# Nanobody design against the head-tail adaptor protein of Paremcibacter congregatus

The starting design was a 113-residue nanobody that sat against strands and neighboring loops of the target, a head-tail adaptor protein from Paremcibacter congregatus. All structures were modelled, and every verdict on binding came from a prediction rather than a measurement.

Target sequence: MTRALHEKIICQKPVLLASGAGEQHDSWEDIAEVWAAATRVSDRPETEARQTRFTTSYRLLMRHQDILEETRRILWRGKIYQVTGMGQPNARGQMLEIMVREELPA

Starting nanobody: QVQLQESGGGLVQPGGSLRLSCAASGTTISIRTMGWYRQAPGKERELVASITSSGSTYYAESVEGRFTISRDNVKNTLYLQMNSLKPEDTAMYYCRDLNSNSWGQGTQVTVSS

A model of the two together, with the target as the first chain:
């Protein structure tokens, strides 16, 4: 069965400042724009600041590229996702799986 | 330093139209993912529309078909054309550069009879 749609995502890594002694800033560099298959993972309640909020998690499956292993944030459909895990779903290493969770606006 | 300045907000009747502008400096919006967000009183900031460097667009379901995001790369300016406005669209609207996590100060849109 052919999947209905492939999702276009932007993979990002943190920007490291030359003048900072290795400290990261809240800025991000695009690594690549790639096609991925997205599978929704169950929502979990988030109880911070005395308010319960739901975040959405996904498994993103894409063709492996070495540079994508540096991914720490993903932009998708105008939303920001934090990387929560990464793996290779098969023994040949042709595919990369990135687990992500939606970053809620402050 | 990224600076974003929104304009074009105001008071409008239901069914009316507004065009928001976001003038950018310290960034080149043609190679960034840019977005419009809004925040109504007592609510969290939500994405309204976004546009990537390749020109791909995304719209929140509540505005799809009524709002259009665009940009003018010569003027380095992001736009939001808002048509068929509803009272539910009343909010402060913010421009965002998603790469630098920079926000504008916002422009108020009020839809009221």
């Amino acid at each position: 069965m052919t999947r209905a749609l492939h999702e276009k995502i932007i993979c990002q890594k943190p920007v490291l400042l030359a003048s900072g002694a290795g400290e990261q800033h809240d800025s991000w560099e695009d690594i690549a724009e790639v096609w991925a298959a997205a599978t929704r993972v169950s929502d979990r309640p988030e109880t911070e600041a005395r308010q319960t909020r739901f975040t959405t998690s996904y498994r993103l499956l894409m063709r492996h590229q070495d540079i994508l292993e540096e991914t720490r944030r993903i932009l998708w459909r105008g939303k920001i996702y934090q990387v929560t895990g990464m793996g290779q779903p098969n023994a040949r290493g042709q595919m990369l799986e990135i687990m992500v969770r939606e970053e809620l606006p402050a | 330093q990224v600076q974003l300045q929104e304009s074009g907000g105001g008071l409008v009747q239901p069914g009316g139209s507004l065009r928001l502008s976001c003038a950018a400096s310290g960034t080149t919006i043609s190679i960034r993912t840019m977005g419009w967000y809004r925040q109504a009183p007592g609510k969290e900031r939500e994405l309204v529309a976004s546009i990537t460097s390749s020109g791909s667009t995304y719209y929140a379901e509540s505005v799809e078909g009524r709002f259009t995001i665009s940009r003018d790369n010569v003027k380095n300016t992001l736009y939001l054309q808002m048509n068929s406005l509803k009272p539910e669209d009343t909010a402060m609207y913010y421009c965002r550069d998603l790469n630098s996590n920079s926000w504008g100060q916002g422009t108020q849109v009020t839809v009221s009879s």

Numbering is sequential along each chain, not by an antibody scheme. Nanobody Thr33 (CDR1) rested on target Leu75, while Thr52 and Tyr58 (CDR2) met target Ile10 and Arg77. In CDR3, Leu98 engaged target Arg73 and Leu75, Asn99 hydrogen-bonded to Trp28 and Asp30, and Asn101 to Asp26. Framework Tyr37 and Leu47 contacted target Gly78, and Glu44 formed a salt bridge with target Arg53.

Each trial changed the reference, meaning the best nanobody so far, and was compared with it.

## 1. p.Tyr58Arg

Tyr58, in CDR2, lay against Arg77 on a target loop. Arginine was predicted to be strongly deleterious. The complex could not be modelled reliably, perhaps because a ring suited to stacking on Arg77 had become a repelling positive charge.

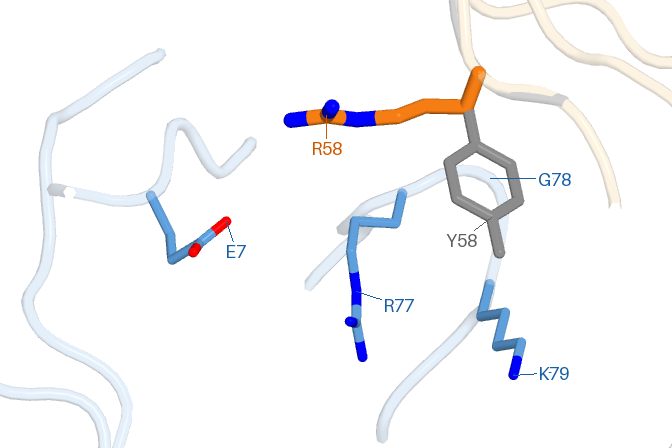
p.Tyr58Arg laid onto the reference pose, with the old side chain gray, the new one orange, and target residues including Arg77, Gly78 and Lys79 blue. Here and below, any dashes link polar atoms that lie close in one sampled model; only those that persist from model to model count as bonds in the text.

## 2. p.Tyr58Pro

Proline replaced the same ring beside target Arg77. The change was predicted to be deleterious, and the binder's placement became uncertain. Proline offers no aromatic face and may also have strained the backbone.

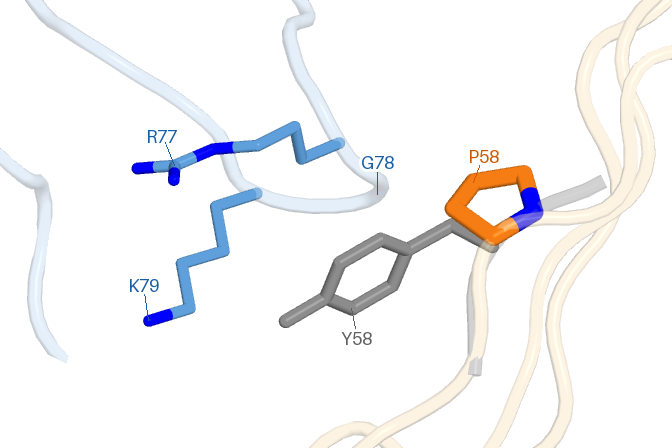
p.Tyr58Pro laid onto the reference pose near target Arg77, Gly78 and Lys79.

## 3. p.Ser50Lys

Ser50, in CDR2, only grazed target Gly78. Lysine was predicted to be deleterious and left no dependable pose. A long, positive side chain probably fitted poorly beside a loop carrying Arg77 and Lys79.

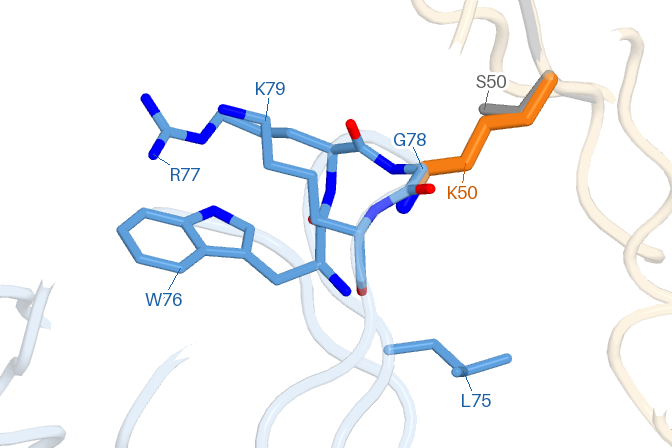
p.Ser50Lys laid onto the reference pose near target Leu75 to Lys79.

## 4. p.Ser100Tyr

Ser100, in CDR3, brushed target Asp26 and Ser27. The prediction for tyrosine was deleterious. No clear binding mode emerged, and the bulky ring may have crowded this edge of the site.

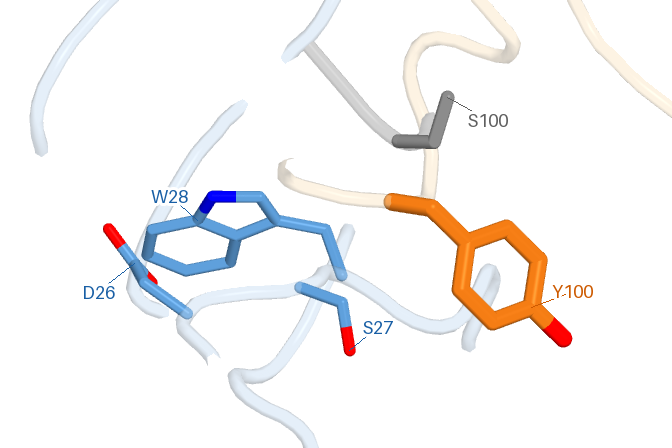
p.Ser100Tyr with target Asp26, Ser27 and Trp28.

## 5. p.Thr33Ile

Thr33, in CDR1, rested on target Leu75. Isoleucine was predicted to be highly deleterious, with no trustworthy docking. A hydrophobic neighbor would seem to suit leucine, so the old contact did not explain this; shape or the lost hydroxyl may have mattered.

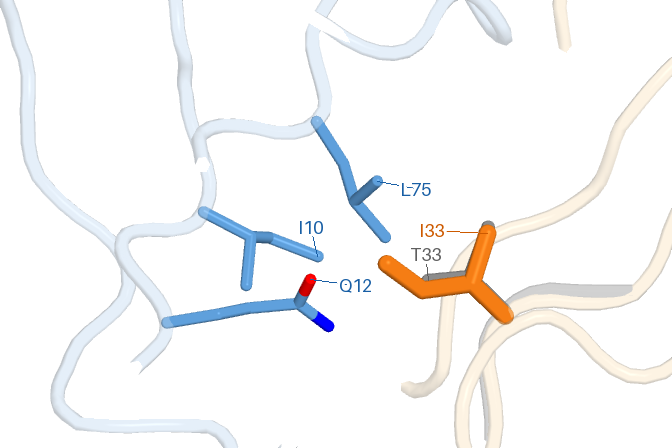
p.Thr33Ile laid onto the reference pose near target Ile10, Gln12 and Leu75.

## 6. p.Tyr58Ser

Serine replaced Tyr58, the partner of target Arg77. This was predicted to be deleterious and left the pose in doubt. A hydroxyl alone apparently could not stand in for the ring.

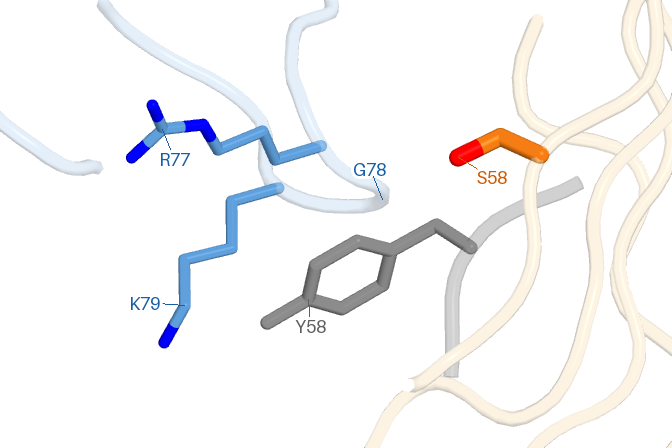
p.Tyr58Ser with target Arg77, Gly78 and Lys79.

## 7. p.Arg96Asn

Arg96, at the base of CDR3, made marginal contact with target Ile80. Asparagine was predicted to be deleterious, and no reliable complex resulted. So faint a contact explained little, though the long arginine may have supported CDR3.

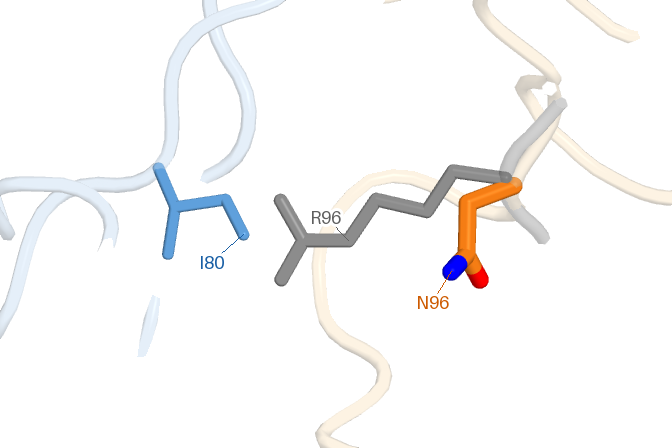
p.Arg96Asn laid onto the reference pose near target Ile80.

## 8. p.Tyr58Asp and p.Asn101Gly

Tyr58 lay against target Arg77, and Asn101, in CDR3, hydrogen-bonded to target Asp26. Together the changes were predicted to be deleterious. The binder had no well-defined position, and the effects of losing the ring and the hydrogen bond could not be separated.

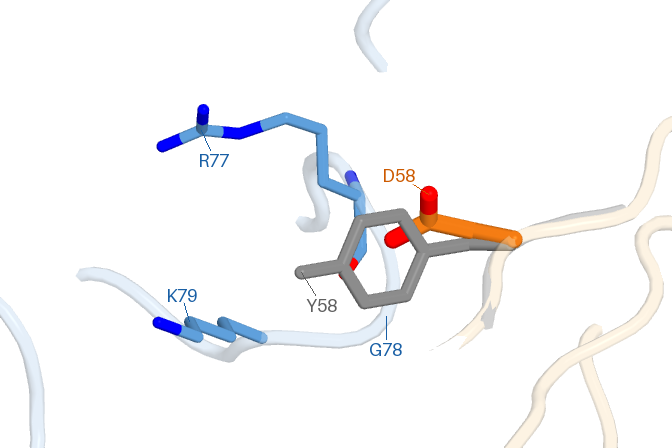
p.Tyr58Asp laid onto the reference pose near target Arg77, Gly78 and Lys79.

## 9. p.Ser53Ala

The nanobody's Ser53, in CDR2, had no consistent contact with the target. Alanine was predicted to be beneficial, and this variant became the reference. Ala53 made no lasting contact either, but nanobody Trp103 now met target Pro105. The benefit may have been indirect, through loop conformation.

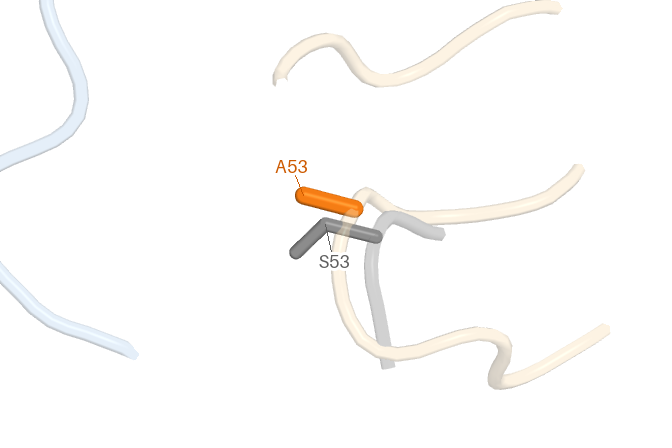
p.Ser53Ala, with no target residue close enough to draw.

## 10. p.Arg96Gly

Glycine removed the side chain of Arg96, which skimmed target Ile80. The change was predicted to be severely deleterious, and the docking became unreliable. As with asparagine, lost support for CDR3 was plausible, here compounded by a more flexible backbone.

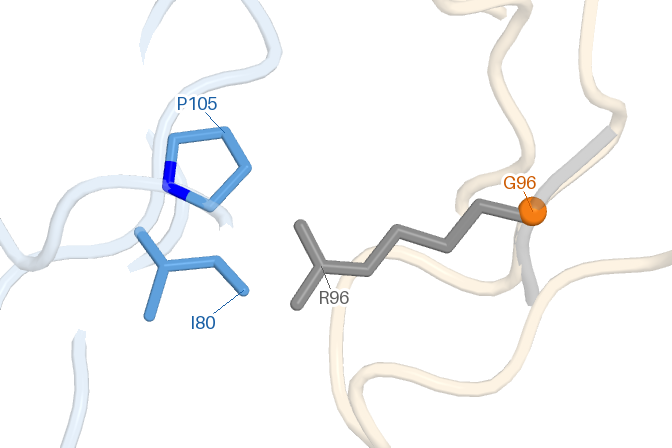
p.Arg96Gly laid onto the reference pose near target Ile80 and Pro105.

## 11. p.Ile31Thr

Ile31, in CDR1, lightly touched target Asp30. Threonine was predicted to be strongly beneficial and was carried forward. The contact remained just as faint and did not account for the gain, although a smaller, polar residue may sit more comfortably near a carboxylate.

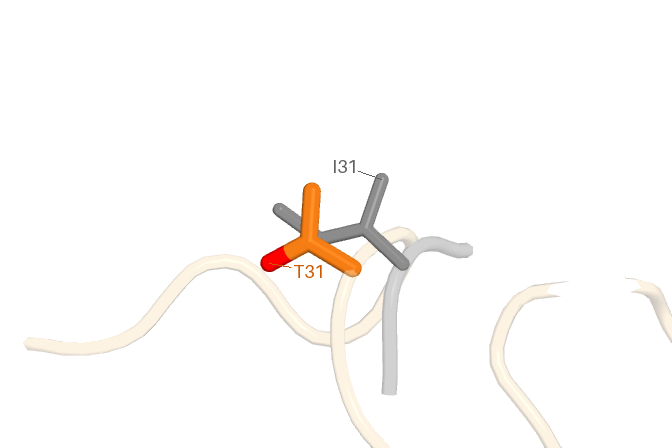
p.Ile31Thr, with no target residue close enough to draw.

## 12. p.Asn99Ser

Asn99, in CDR3, hydrogen-bonded to target Asp30 and to the Trp28 backbone, the latter partly through its own backbone. Serine was predicted to be strongly deleterious. No convincing pose remained; the shorter side chain probably could not sustain the network that held this arrangement.

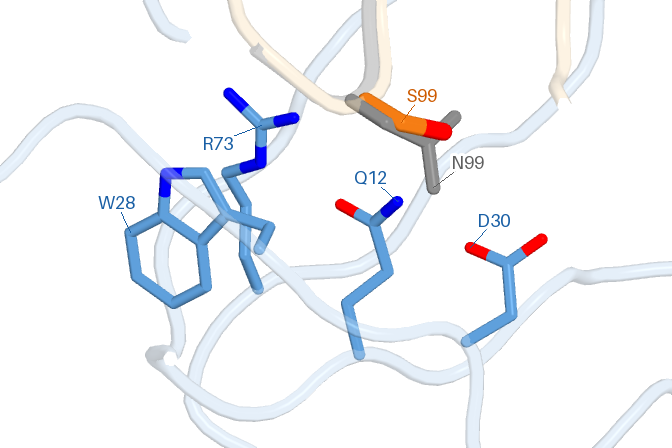
p.Asn99Ser with target Gln12, Trp28, Asp30 and Arg73.

## 13. p.Leu98Val

Leu98, in CDR3, nestled against target Leu75 and Ile80, and its backbone hydrogen-bonded to Arg73. Valine was predicted to be beneficial and joined the reference. It kept all these contacts, while nanobody Tyr58 additionally reached target Gly78. The smaller hydrophobic group may have allowed closer seating.

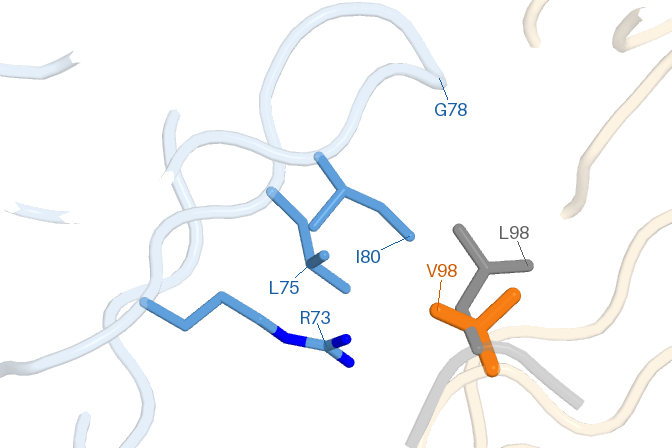
p.Leu98Val with target Arg73, Leu75, Gly78 and Ile80.

## 14. p.Tyr58Glu

Tyr58 now covered both Arg77 and Gly78 of the target. For glutamate, the prediction was strongly deleterious, with no credible complex. Even a charge complementary to Arg77 did not substitute, suggesting that the flat aromatic surface was what counted.

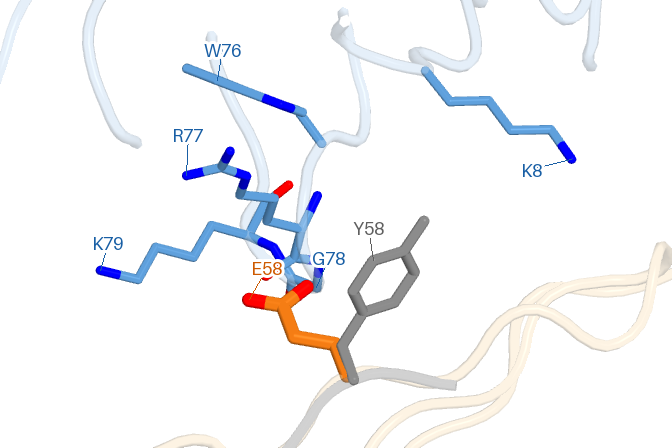
p.Tyr58Glu laid onto the reference pose near target Lys8, Arg77, Gly78 and Lys79.

## 15. p.Thr33Tyr and p.Asn99Gly

Thr33 leaned on target Leu75, and Asn99 hydrogen-bonded to target Trp28 and Asp30. The pair was predicted to be beneficial, and both changes entered the reference.

The pose shifted. Tyr33 spread over target Ile10, Leu75 and Gly78 and hydrogen-bonded to the backbone of Arg77 and Gly78. Gly99 gave up the asparagine's bonds, and its backbone took over the hydrogen bond to target Arg73 from Val98, which also left Leu75. Nanobody Arg32 gained a salt bridge with target Asp26, and Tyr37 gained packing and a hydrogen bond at Gly78, which Tyr58 no longer touched.

Tyrosine offered reach and a hydroxyl that isoleucine lacked, and glycine may have permitted a rearrangement that serine did not. Neither change was tried alone, so neither could be credited separately.

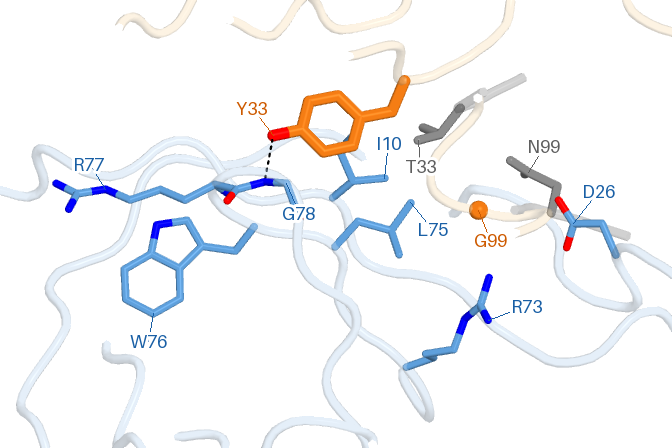
p.Thr33Tyr and p.Asn99Gly with target Ile10, Asp26, Arg73 and Leu75 to Gly78.

## 16. p.Thr52Lys

Thr52, in CDR2, fitted against target Ile10 and Glu33 and hydrogen-bonded to the latter. Lysine was predicted to be highly deleterious and could not be docked with confidence. Despite the nearby acid, it was probably too long for the space and may have been repelled by target Lys8.

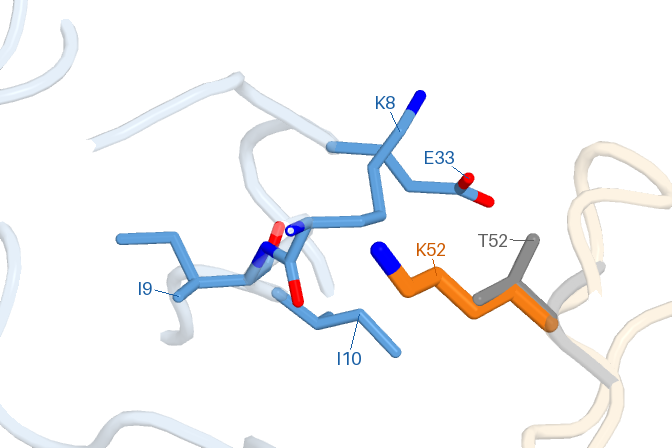
p.Thr52Lys laid onto the reference pose near target Lys8, Ile10 and Glu33.

## 17. p.Gly99Val

Gly99 hydrogen-bonded through its backbone to target Arg73. Valine was predicted to be severely deleterious, leaving the binding mode unresolved. The shifted pose may have required a close approach or backbone angles that a branched residue could not adopt.

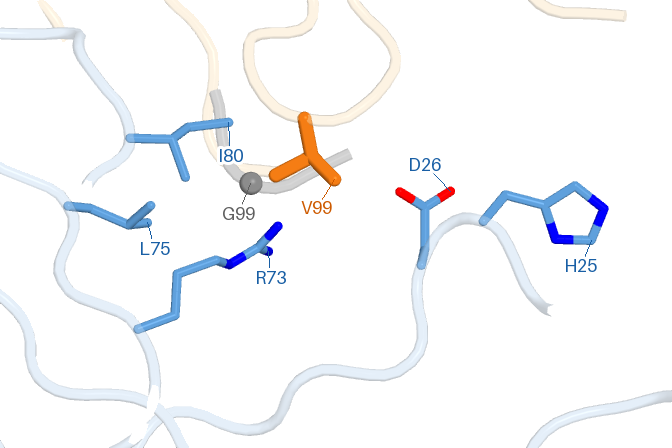
p.Gly99Val with target His25, Asp26, Arg73, Leu75 and Ile80.

## 18. p.Ser54Ala

Ser54, in CDR2, hydrogen-bonded to target Glu33 through both backbone and side chain. Alanine was predicted to be neutral, and the reference kept serine. The backbone bond survived, suggesting that the hydroxyl was dispensable.

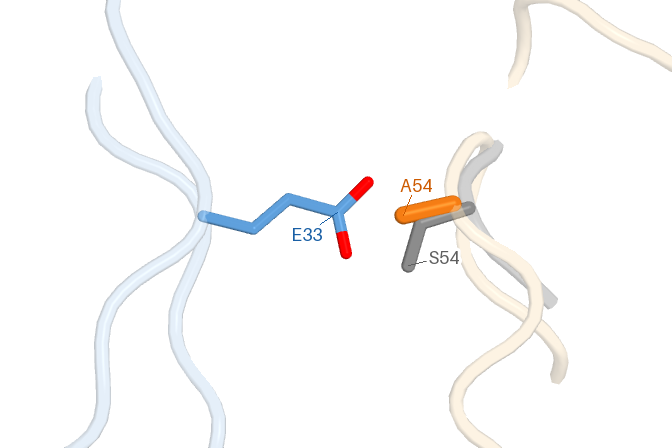
p.Ser54Ala with target Glu33.

## The resulting design

The best design carried p.Ile31Thr, p.Thr33Tyr, p.Ser53Ala, p.Leu98Val and p.Asn99Gly. It was predicted to bind far better than the starting nanobody, with a confidently modelled interface.

Final nanobody: QVQLQESGGGLVQPGGSLRLSCAASGTTISTRYMGWYRQAPGKERELVASITASGSTYYAESVEGRFTISRDNVKNTLYLQMNSLKPEDTAMYYCRDVGSNSWGQGTQVTVSS

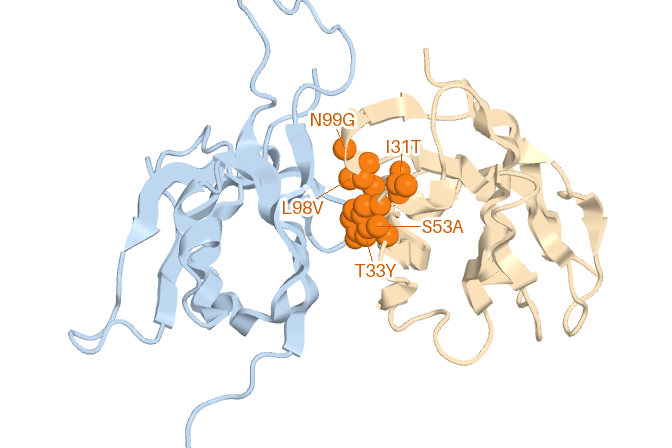
The final complex, with the target pale blue, the binder pale orange and side chains differing from the start as orange spheres.

## What the predictions favored

The target's Arg77–Gly78 loop, with neighboring Ile10 and Leu75, formed the center of the site. The predictions favored binder Tyr33, paired with Gly99, to cover this patch and hydrogen-bond to its backbone, and Tyr58 to lie against Arg77. Binder Tyr37 and Arg96 also hydrogen-bonded to the Gly78 backbone, while hydrophobic Leu47 and compact Val98 pressed against the loop.

Around this center, the favored binder residues were mostly small. Thr52 and the backbone at 53 and 54 held target Glu33, with serine or alanine acceptable at 54, and Ser56 met target Lys8. Gly99 bonded to target Arg73, and Ser100 lay against His25 and Asp26, the latter also paired with binder Arg32. Thr31 and Ala53 were preferred for less evident reasons.

The predictions argued against replacing binder Tyr58 with non-aromatic residues or shortening Arg96. They also disfavored lysine at 50 or 52, isoleucine at 33, tyrosine at 100, and serine or valine at 99 in the designs where these were tried.